The target is the TubC N-terminal docking domain-containing protein from Diaphorobacter, possibly shown here as one domain of a longer chain. The binder is a nanobody, a single antibody domain, and both chains are numbered sequentially from their first residue.

Target sequence: MTAAAILETLRDAGLQLNLTSEHTIKVKPATLLNDELRTLIRSHKDELAKLLEAEIDAHERGLDVWKEQTRWRERSTSYYMHHIGCADCIAAGRGAGYGERCAAGAGLWTVYQQASAKGAGC

Starting design: EVQLVESGGGTVQPGGSLRLSCEVSGTGPYPHTMGWDRQAPGKQRELVATIYSDGSINYADSVKGRFAISRDKDKNTVYLEMNNLKPEDTAVYYCDVELLDGGGLILLYSWGQGTQVTVSS

The structures described here are predicted, and so are the verdicts of better or worse; no affinity has been measured.

The starting design sits against a strand of the target, Thr24 to Lys28, and the neighbouring helical residues from Arg38 to Ala49. This surface is rich in positive charge: Lys26, Lys28, Arg38, Arg42 and Lys45 all lie in or near it. The third binder loop (CDR3) runs along the strand. Backbone hydrogen bonds link binder Leu105, Leu107, Tyr109 and Trp111 to target Ala30, Val27, Ile25 and His23. Around this ladder, binder Asp37 and Asp96 form salt bridges with target Lys45, Asp96 also pairs with Arg42, and Glu98 pairs with Arg38. Binder Tyr109 packs against target Val27, Ile41 and Arg42.

## Mutant 1: His32→Leu / Leu105→Asp / Ile106→Leu

If His32→Leu / Leu105→Asp / Ile106→Leu is made, binding to the target is likely to be better, and the mutant becomes the best design so far. His32, in the first binder loop (CDR1), has no steady contact with the target, whereas Leu32 lightly touches target Arg38. In CDR3, residue 105 keeps its backbone hydrogen bond to target Ala30, and residue 106 still packs against target Lys26. The new acid at 105 may suit the basic surroundings, but the three mutations arrive together and none can be credited alone.

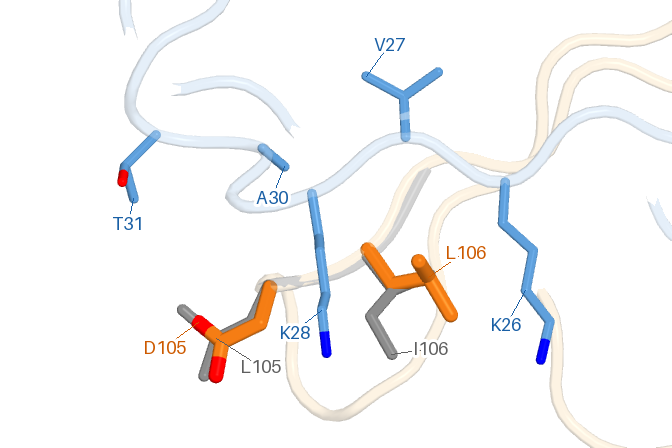
Close-up of Leu105→Asp and Ile106→Leu near target Lys26, Val27, Lys28, Ala30 and Thr31, with the old side chains gray, the new ones orange and the target's residues blue. In every panel, a dashed line is a polar contact in that particular model; only those that persist from model to model count as bonds in the text.

## Mutant 2: Leu32→Ile

Binding of the binder after Leu32→Ile is predicted to be far worse than that of the best design so far, which stays unchanged. Both side chains touch target Arg38 only lightly. Elsewhere, binder Thr33 loses its packing on target Arg42, Leu47 on Ser43 and Asp96 on Lys45. Leucine and isoleucine are equally greasy and similar in size, so the direct contacts do not explain so large a drop.

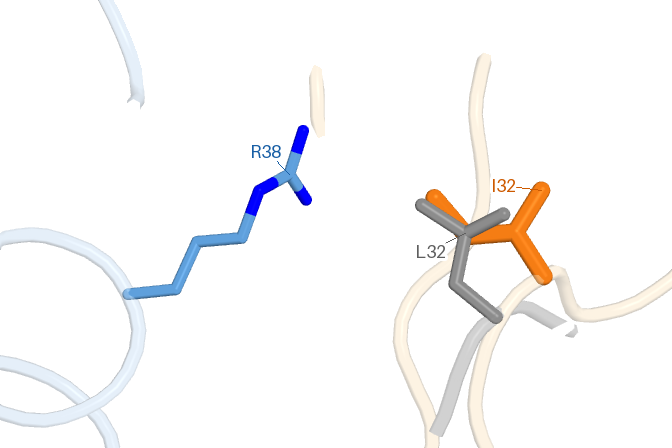
Close-up of Leu32→Ile beside target Arg38.

## Mutant 3: Glu98→Tyr / Leu106→Val / Tyr109→Trp / Ser110→Leu

With Glu98→Tyr / Leu106→Val / Tyr109→Trp / Ser110→Leu in place, the binder plausibly binds the target far worse, and the mutant is set aside. In the best design so far, Glu98 forms a salt bridge with target Arg38, Leu106 packs on Lys26, Tyr109 packs on Val27, Ile41 and Arg42, and Ser110 hydrogen-bonds to His23 and Thr24. For the mutant, the prediction settles on no dependable placement, so its new contacts cannot be read. Loss of the negative charge at 98 may contribute, though the four mutations cannot be separated.

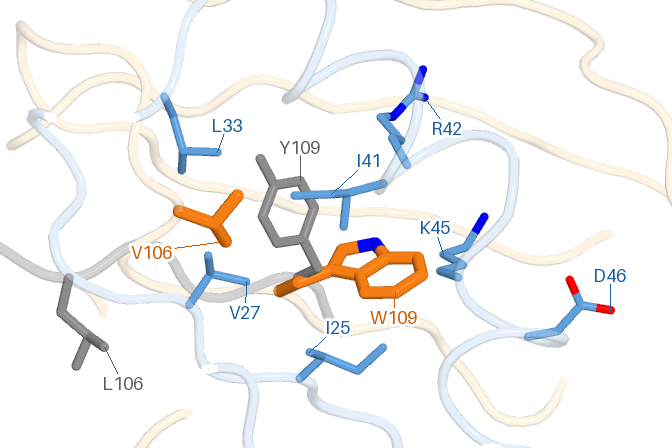
Close-up of Tyr109→Trp and Leu106→Val, laid onto the earlier design's pose, with target Ile25, Val27, Leu33, Ile41, Arg42, Lys45 and Asp46.

## Mutant 4: Asp105→Asn

If Asp105→Asn is made, binding to the target is likely to be poorer, so Asp105 is kept. The backbone hydrogen bond from residue 105 to target Ala30 survives, and Asn105 even packs against target Pro29. Away from the mutation, binder Thr33 no longer packs on target Arg42. Asparagine is close to aspartate in size but carries no charge, which suggests that the negative charge itself is useful beside this basic surface.

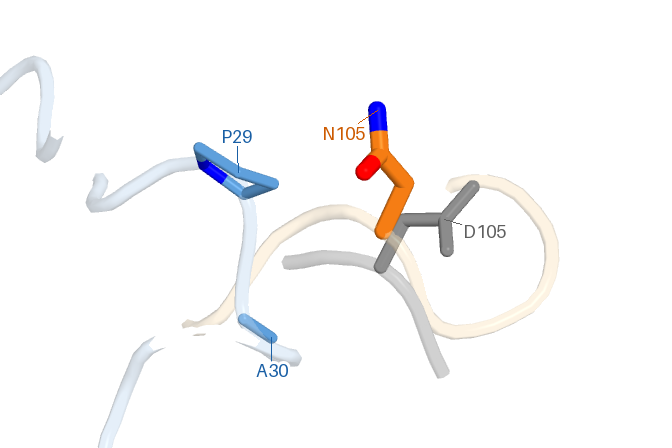
Close-up of Asp105→Asn with target Pro29 and Ala30.

## Mutant 5: Asp96→Thr / Leu100→Tyr / Asp105→Glu

Binding of the binder after Asp96→Thr / Leu100→Tyr / Asp105→Glu is predicted to be far worse than that of the best design so far, which is retained. Asp96 has salt bridges with target Arg42 and Lys45; Thr96 only grazes both. Tyr100 does gain packing on target Ala30 and a hydrogen bond to Arg38, and Glu105 keeps the backbone hydrogen bond to Ala30. The uncharged threonine cannot replace the salt bridges of Asp96, a likely part of the loss, although the mutations are not tested separately here.

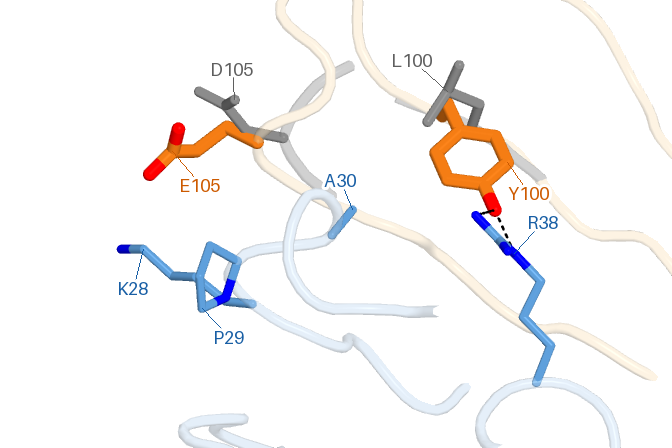
Close-up of Asp105→Glu and Leu100→Tyr with target Lys28, Pro29, Ala30 and Arg38.

## Mutant 6: Leu32→Phe

With Leu32→Phe in place, the binder plausibly binds the target far worse, and Leu32 remains. Phe32 loses even the light touch on target Arg38. Binder Thr33 also gives up its packing on Arg42, and Asp96 its packing on Lys45, while Tyr109 and Arg45 gain packing on Lys45. The larger aromatic ring may simply fit poorly at this position.

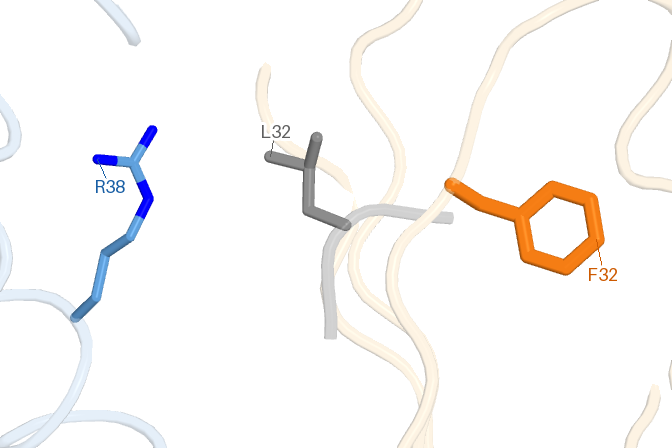
Close-up of Leu32→Phe beside target Arg38.

## Mutant 7: Ser110→Thr

If Ser110→Thr is made, binding to the target is likely to be comparable, and the best design so far keeps its serine. Both side chains hydrogen-bond to the backbone of target His23 and to Thr24, and both pack on Thr24. The only listed loss is distant: binder Glu98 no longer packs on target Arg38. Threonine retains the hydroxyl group of serine, which probably explains why so little changes.

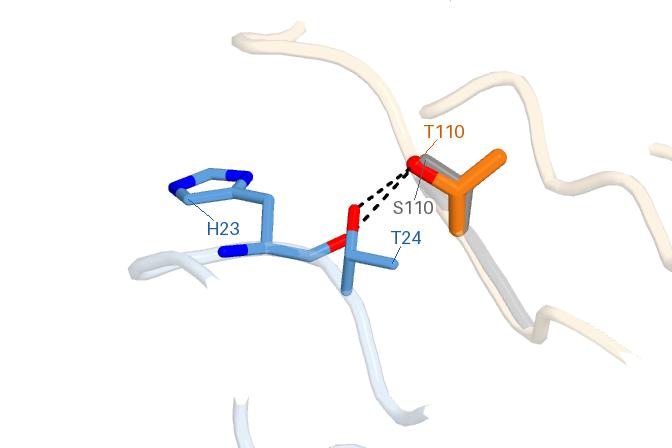
Close-up of Ser110→Thr with target His23 and Thr24.

## Mutant 8: Gly35→Ala

Binding of the binder after Gly35→Ala is predicted to be worse than that of the best design so far, so Gly35 stays. This CDR1 glycine lightly touches target Arg42, and Ala35 has no steady contact. Binder Thr50 loses both its hydrogen bond to Arg42 and its packing there, although Glu98 gains a salt bridge with the same arginine. Even one added methyl group may be too much bulk at this spot.

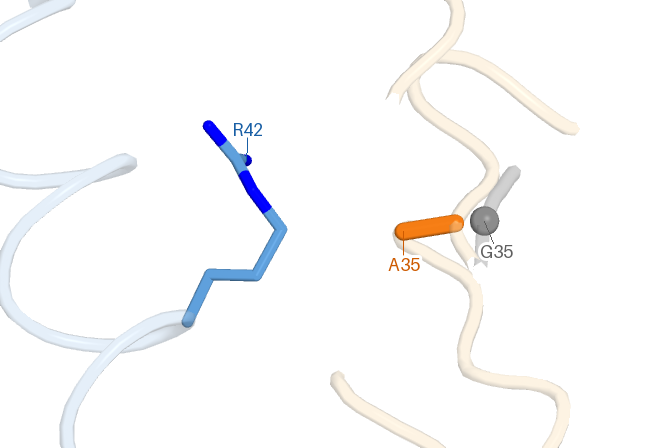
Close-up of Gly35→Ala near target Arg42.

## Mutant 9: Thr50→Leu

With Thr50→Leu in place, the binder plausibly binds the target about the same, and Thr50 is retained. In the second binder loop (CDR2), Thr50 both hydrogen-bonds to target Arg42 and packs on it; Leu50 keeps only the packing. The salt bridge between binder Asp96 and Arg42 is also absent from this model, though the one with Lys45 is not listed as lost. The greasy bulk of leucine may offset the missing hydrogen bond.

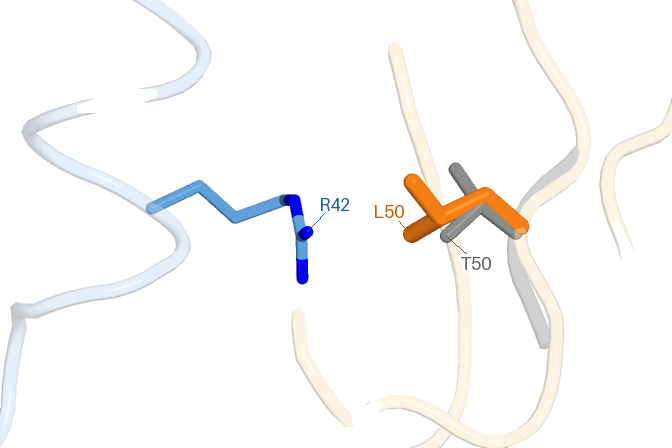
Close-up of Thr50→Leu with target Arg42.

## Mutant 10: Leu108→Thr

If Leu108→Thr is made, binding to the target is likely to be better, and the mutant becomes the best design so far. Leu108 packs on target Thr24 and Lys26. Thr108 gives up the contact with Thr24 but still packs on Lys26 and adds a hydrogen bond to it. A small polar side chain probably suits this polar stretch of strand better than a purely greasy one.

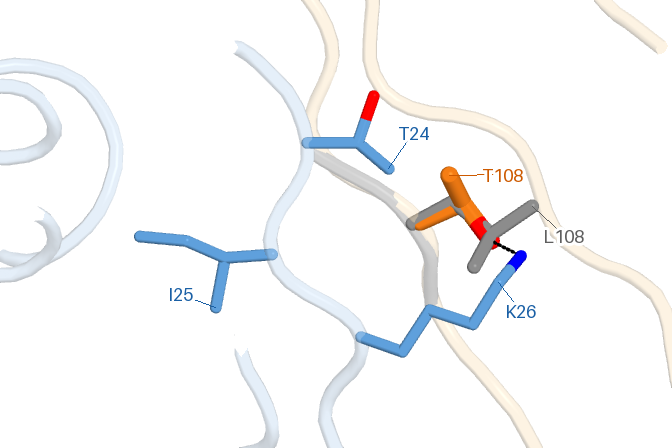
Close-up of Leu108→Thr with target Thr24, Ile25 and Lys26.

## Mutant 11: Asp96→Trp

Binding of the binder after Asp96→Trp is predicted to be far worse than that of the best design so far, which keeps Asp96. The salt bridges from Asp96 to target Arg42 and Lys45 vanish, and Trp96 offers only packing on Arg42. The salt bridge between binder Asp37 and Lys45 is lost as well, although Tyr109 gains a hydrogen bond to Arg42. A large neutral ring cannot supply the negative charge that these two basic residues favor.

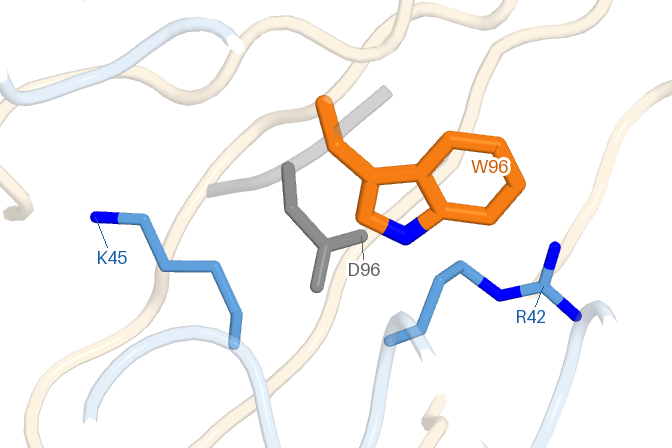
Close-up of Asp96→Trp with target Arg42 and Lys45.

## Mutant 12: Leu106→Tyr / Thr108→Pro / Ser110→Gly

With Leu106→Tyr / Thr108→Pro / Ser110→Gly in place, the binder plausibly binds the target far worse, and the mutant is not carried forward. The binder is now placed differently: Tyr106 hydrogen-bonds to target Arg61, Pro108 lies near Tyr80, and Gly110 has no steady contact. Gone are the packing of residue 106 on target Lys26 and Lys28, and the hydrogen bonds of Thr108 and Ser110. Proline and glycine lack the hydroxyl groups behind those bonds, a plausible but unisolated cause.

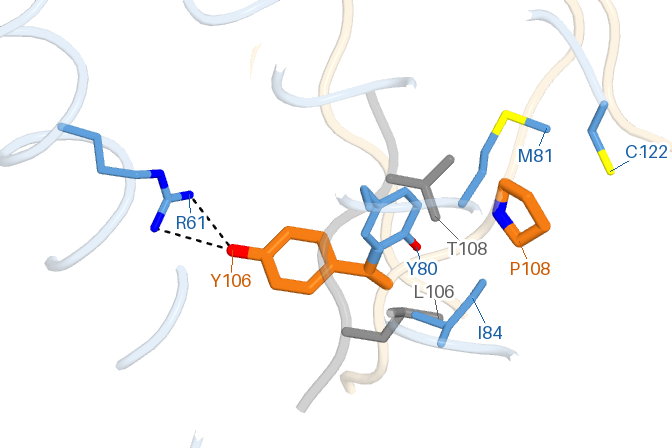
Close-up of Leu106→Tyr and Thr108→Pro, the old binder laid onto the new pose, with target Arg61, Tyr80, Met81, Ile84 and Cys122.

## Mutant 13: Pro29→Ser / Gly102→Ser / Leu106→Ile / Leu107→Arg

If Pro29→Ser / Gly102→Ser / Leu106→Ile / Leu107→Arg is made, binding to the target is likely to be better, and the mutant becomes the best design so far. Binder residues 29 and 102 have no steady contact before or after. Ile106, a return to the starting residue, still packs on target Lys26 but no longer on Lys28. Arg107 keeps the backbone hydrogen bond to Val27 and the packing on Ala30 and Leu33, yet places its positive charge close to that of Arg38. The contacts therefore do not explain the gain, and no single mutation can claim it.

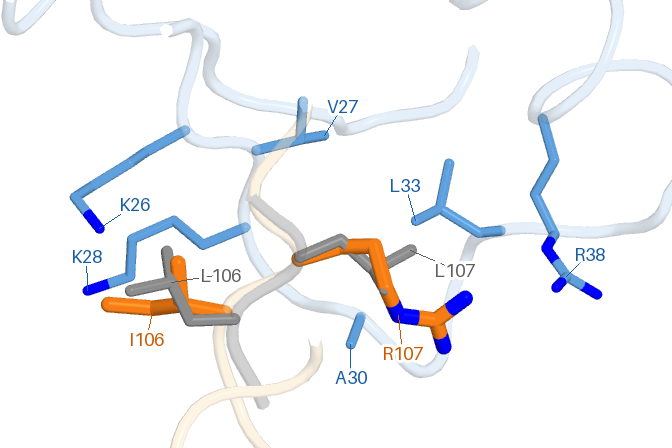
Close-up of Leu107→Arg and Leu106→Ile with target Lys26, Val27, Lys28, Ala30, Leu33 and Arg38.

## Mutant 14: Ile106→Thr / Thr108→Glu / Tyr109→Gln / Ser110→Arg

Binding of the binder after Ile106→Thr / Thr108→Glu / Tyr109→Gln / Ser110→Arg is predicted to be far worse than that of the best design so far, which is unchanged. The binder shifts, and none of the four new side chains keeps a steady contact. The packing of Tyr109 on target Val27, Ile41 and Arg42 disappears, as does the salt bridge between binder Asp37 and Lys45. Glutamine lacks the aromatic ring of tyrosine, which may matter, but the joint change hides each mutation's share.

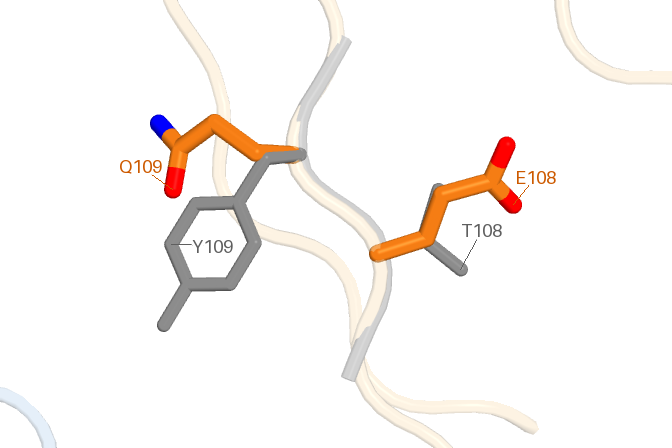
Close-up of Tyr109→Gln and Thr108→Glu, the old binder laid onto the new pose, with no target residue close enough to be drawn.

## Mutant 15: Thr50→Gln / Glu98→Asp / Asp105→Met

With Thr50→Gln / Glu98→Asp / Asp105→Met in place, the binder plausibly binds the target far worse, and the mutant is rejected. Before the change, Thr50 hydrogen-bonds to target Arg42, Glu98 forms a salt bridge with Arg38, and Asp105 packs on Pro29 beside its backbone hydrogen bond to Ala30. The mutant has no trustworthy predicted placement, so the fate of these contacts is unclear. Methionine removes the charge at 105, a possible contributor among three joined mutations.

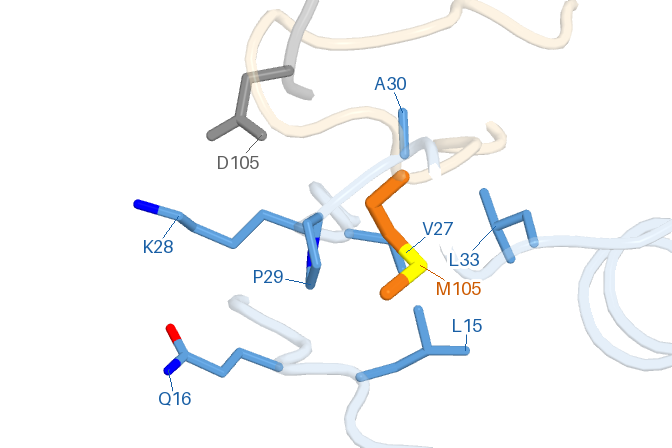
Close-up of Asp105→Met, laid onto the earlier design's pose, with target Leu15, Gln16, Val27, Lys28, Pro29, Ala30 and Leu33.

## The final design and what the target favors

The best design overall is mutant 13, predicted to bind far better than the starting design. It differs from the start by Pro29→Ser, His32→Leu, Gly102→Ser, Leu105→Asp, Leu107→Arg and Leu108→Thr.

Final design: EVQLVESGGGTVQPGGSLRLSCEVSGTGSYPLTMGWDRQAPGKQRELVATIYSDGSINYADSVKGRFAISRDKDKNTVYLEMNNLKPEDTAVYYCDVELLDSGGDIRTYSWGQGTQVTVSS

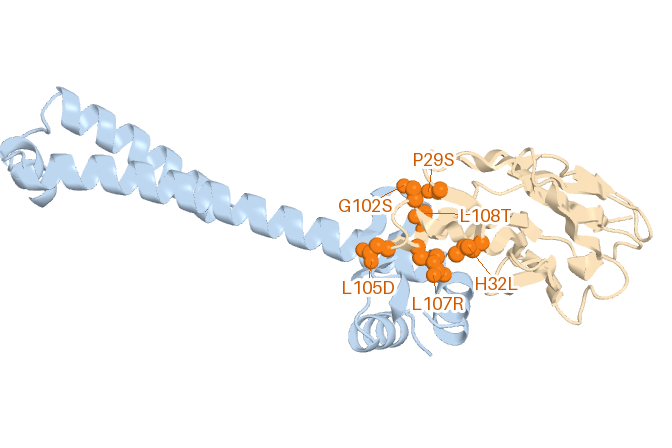
The whole final complex, with the target pale blue, the binder pale orange and the side chains that differ from the start shown as orange spheres.

The predictions favor a binder that lays CDR3 along the target strand and sets acids against the basic residues beside it. Position 96 needs an acid: tryptophan alone is predicted to be far worse, and threonine fails in company. Aspartate is also preferred at 105, where asparagine alone is poorer; glutamate and methionine there appear only in failed combinations. Glu98 and Tyr109 look worth keeping for their contacts with target Arg38 and the Val27, Ile41 and Arg42 patch, but their replacements are never tested singly.

Along the strand, position 108 favors threonine over leucine, and 110 accepts serine or threonine, both small and hydroxyl-bearing. Position 106 accommodates leucine or isoleucine in successful designs, whereas valine, tyrosine and threonine occur only in failed groups. Arginine at 107 is tolerated within a successful group, but its own effect is unknown.

Close to the helix, position 32 is demanding: leucine is favored, and isoleucine and phenylalanine are each predicted to be far worse. Position 35 favors glycine over alanine, while 50 accepts threonine or leucine. The changes to avoid are therefore loss of the acid at 96 or 105, added bulk at 35, and wholesale replacement of the CDR3 residues that line the strand.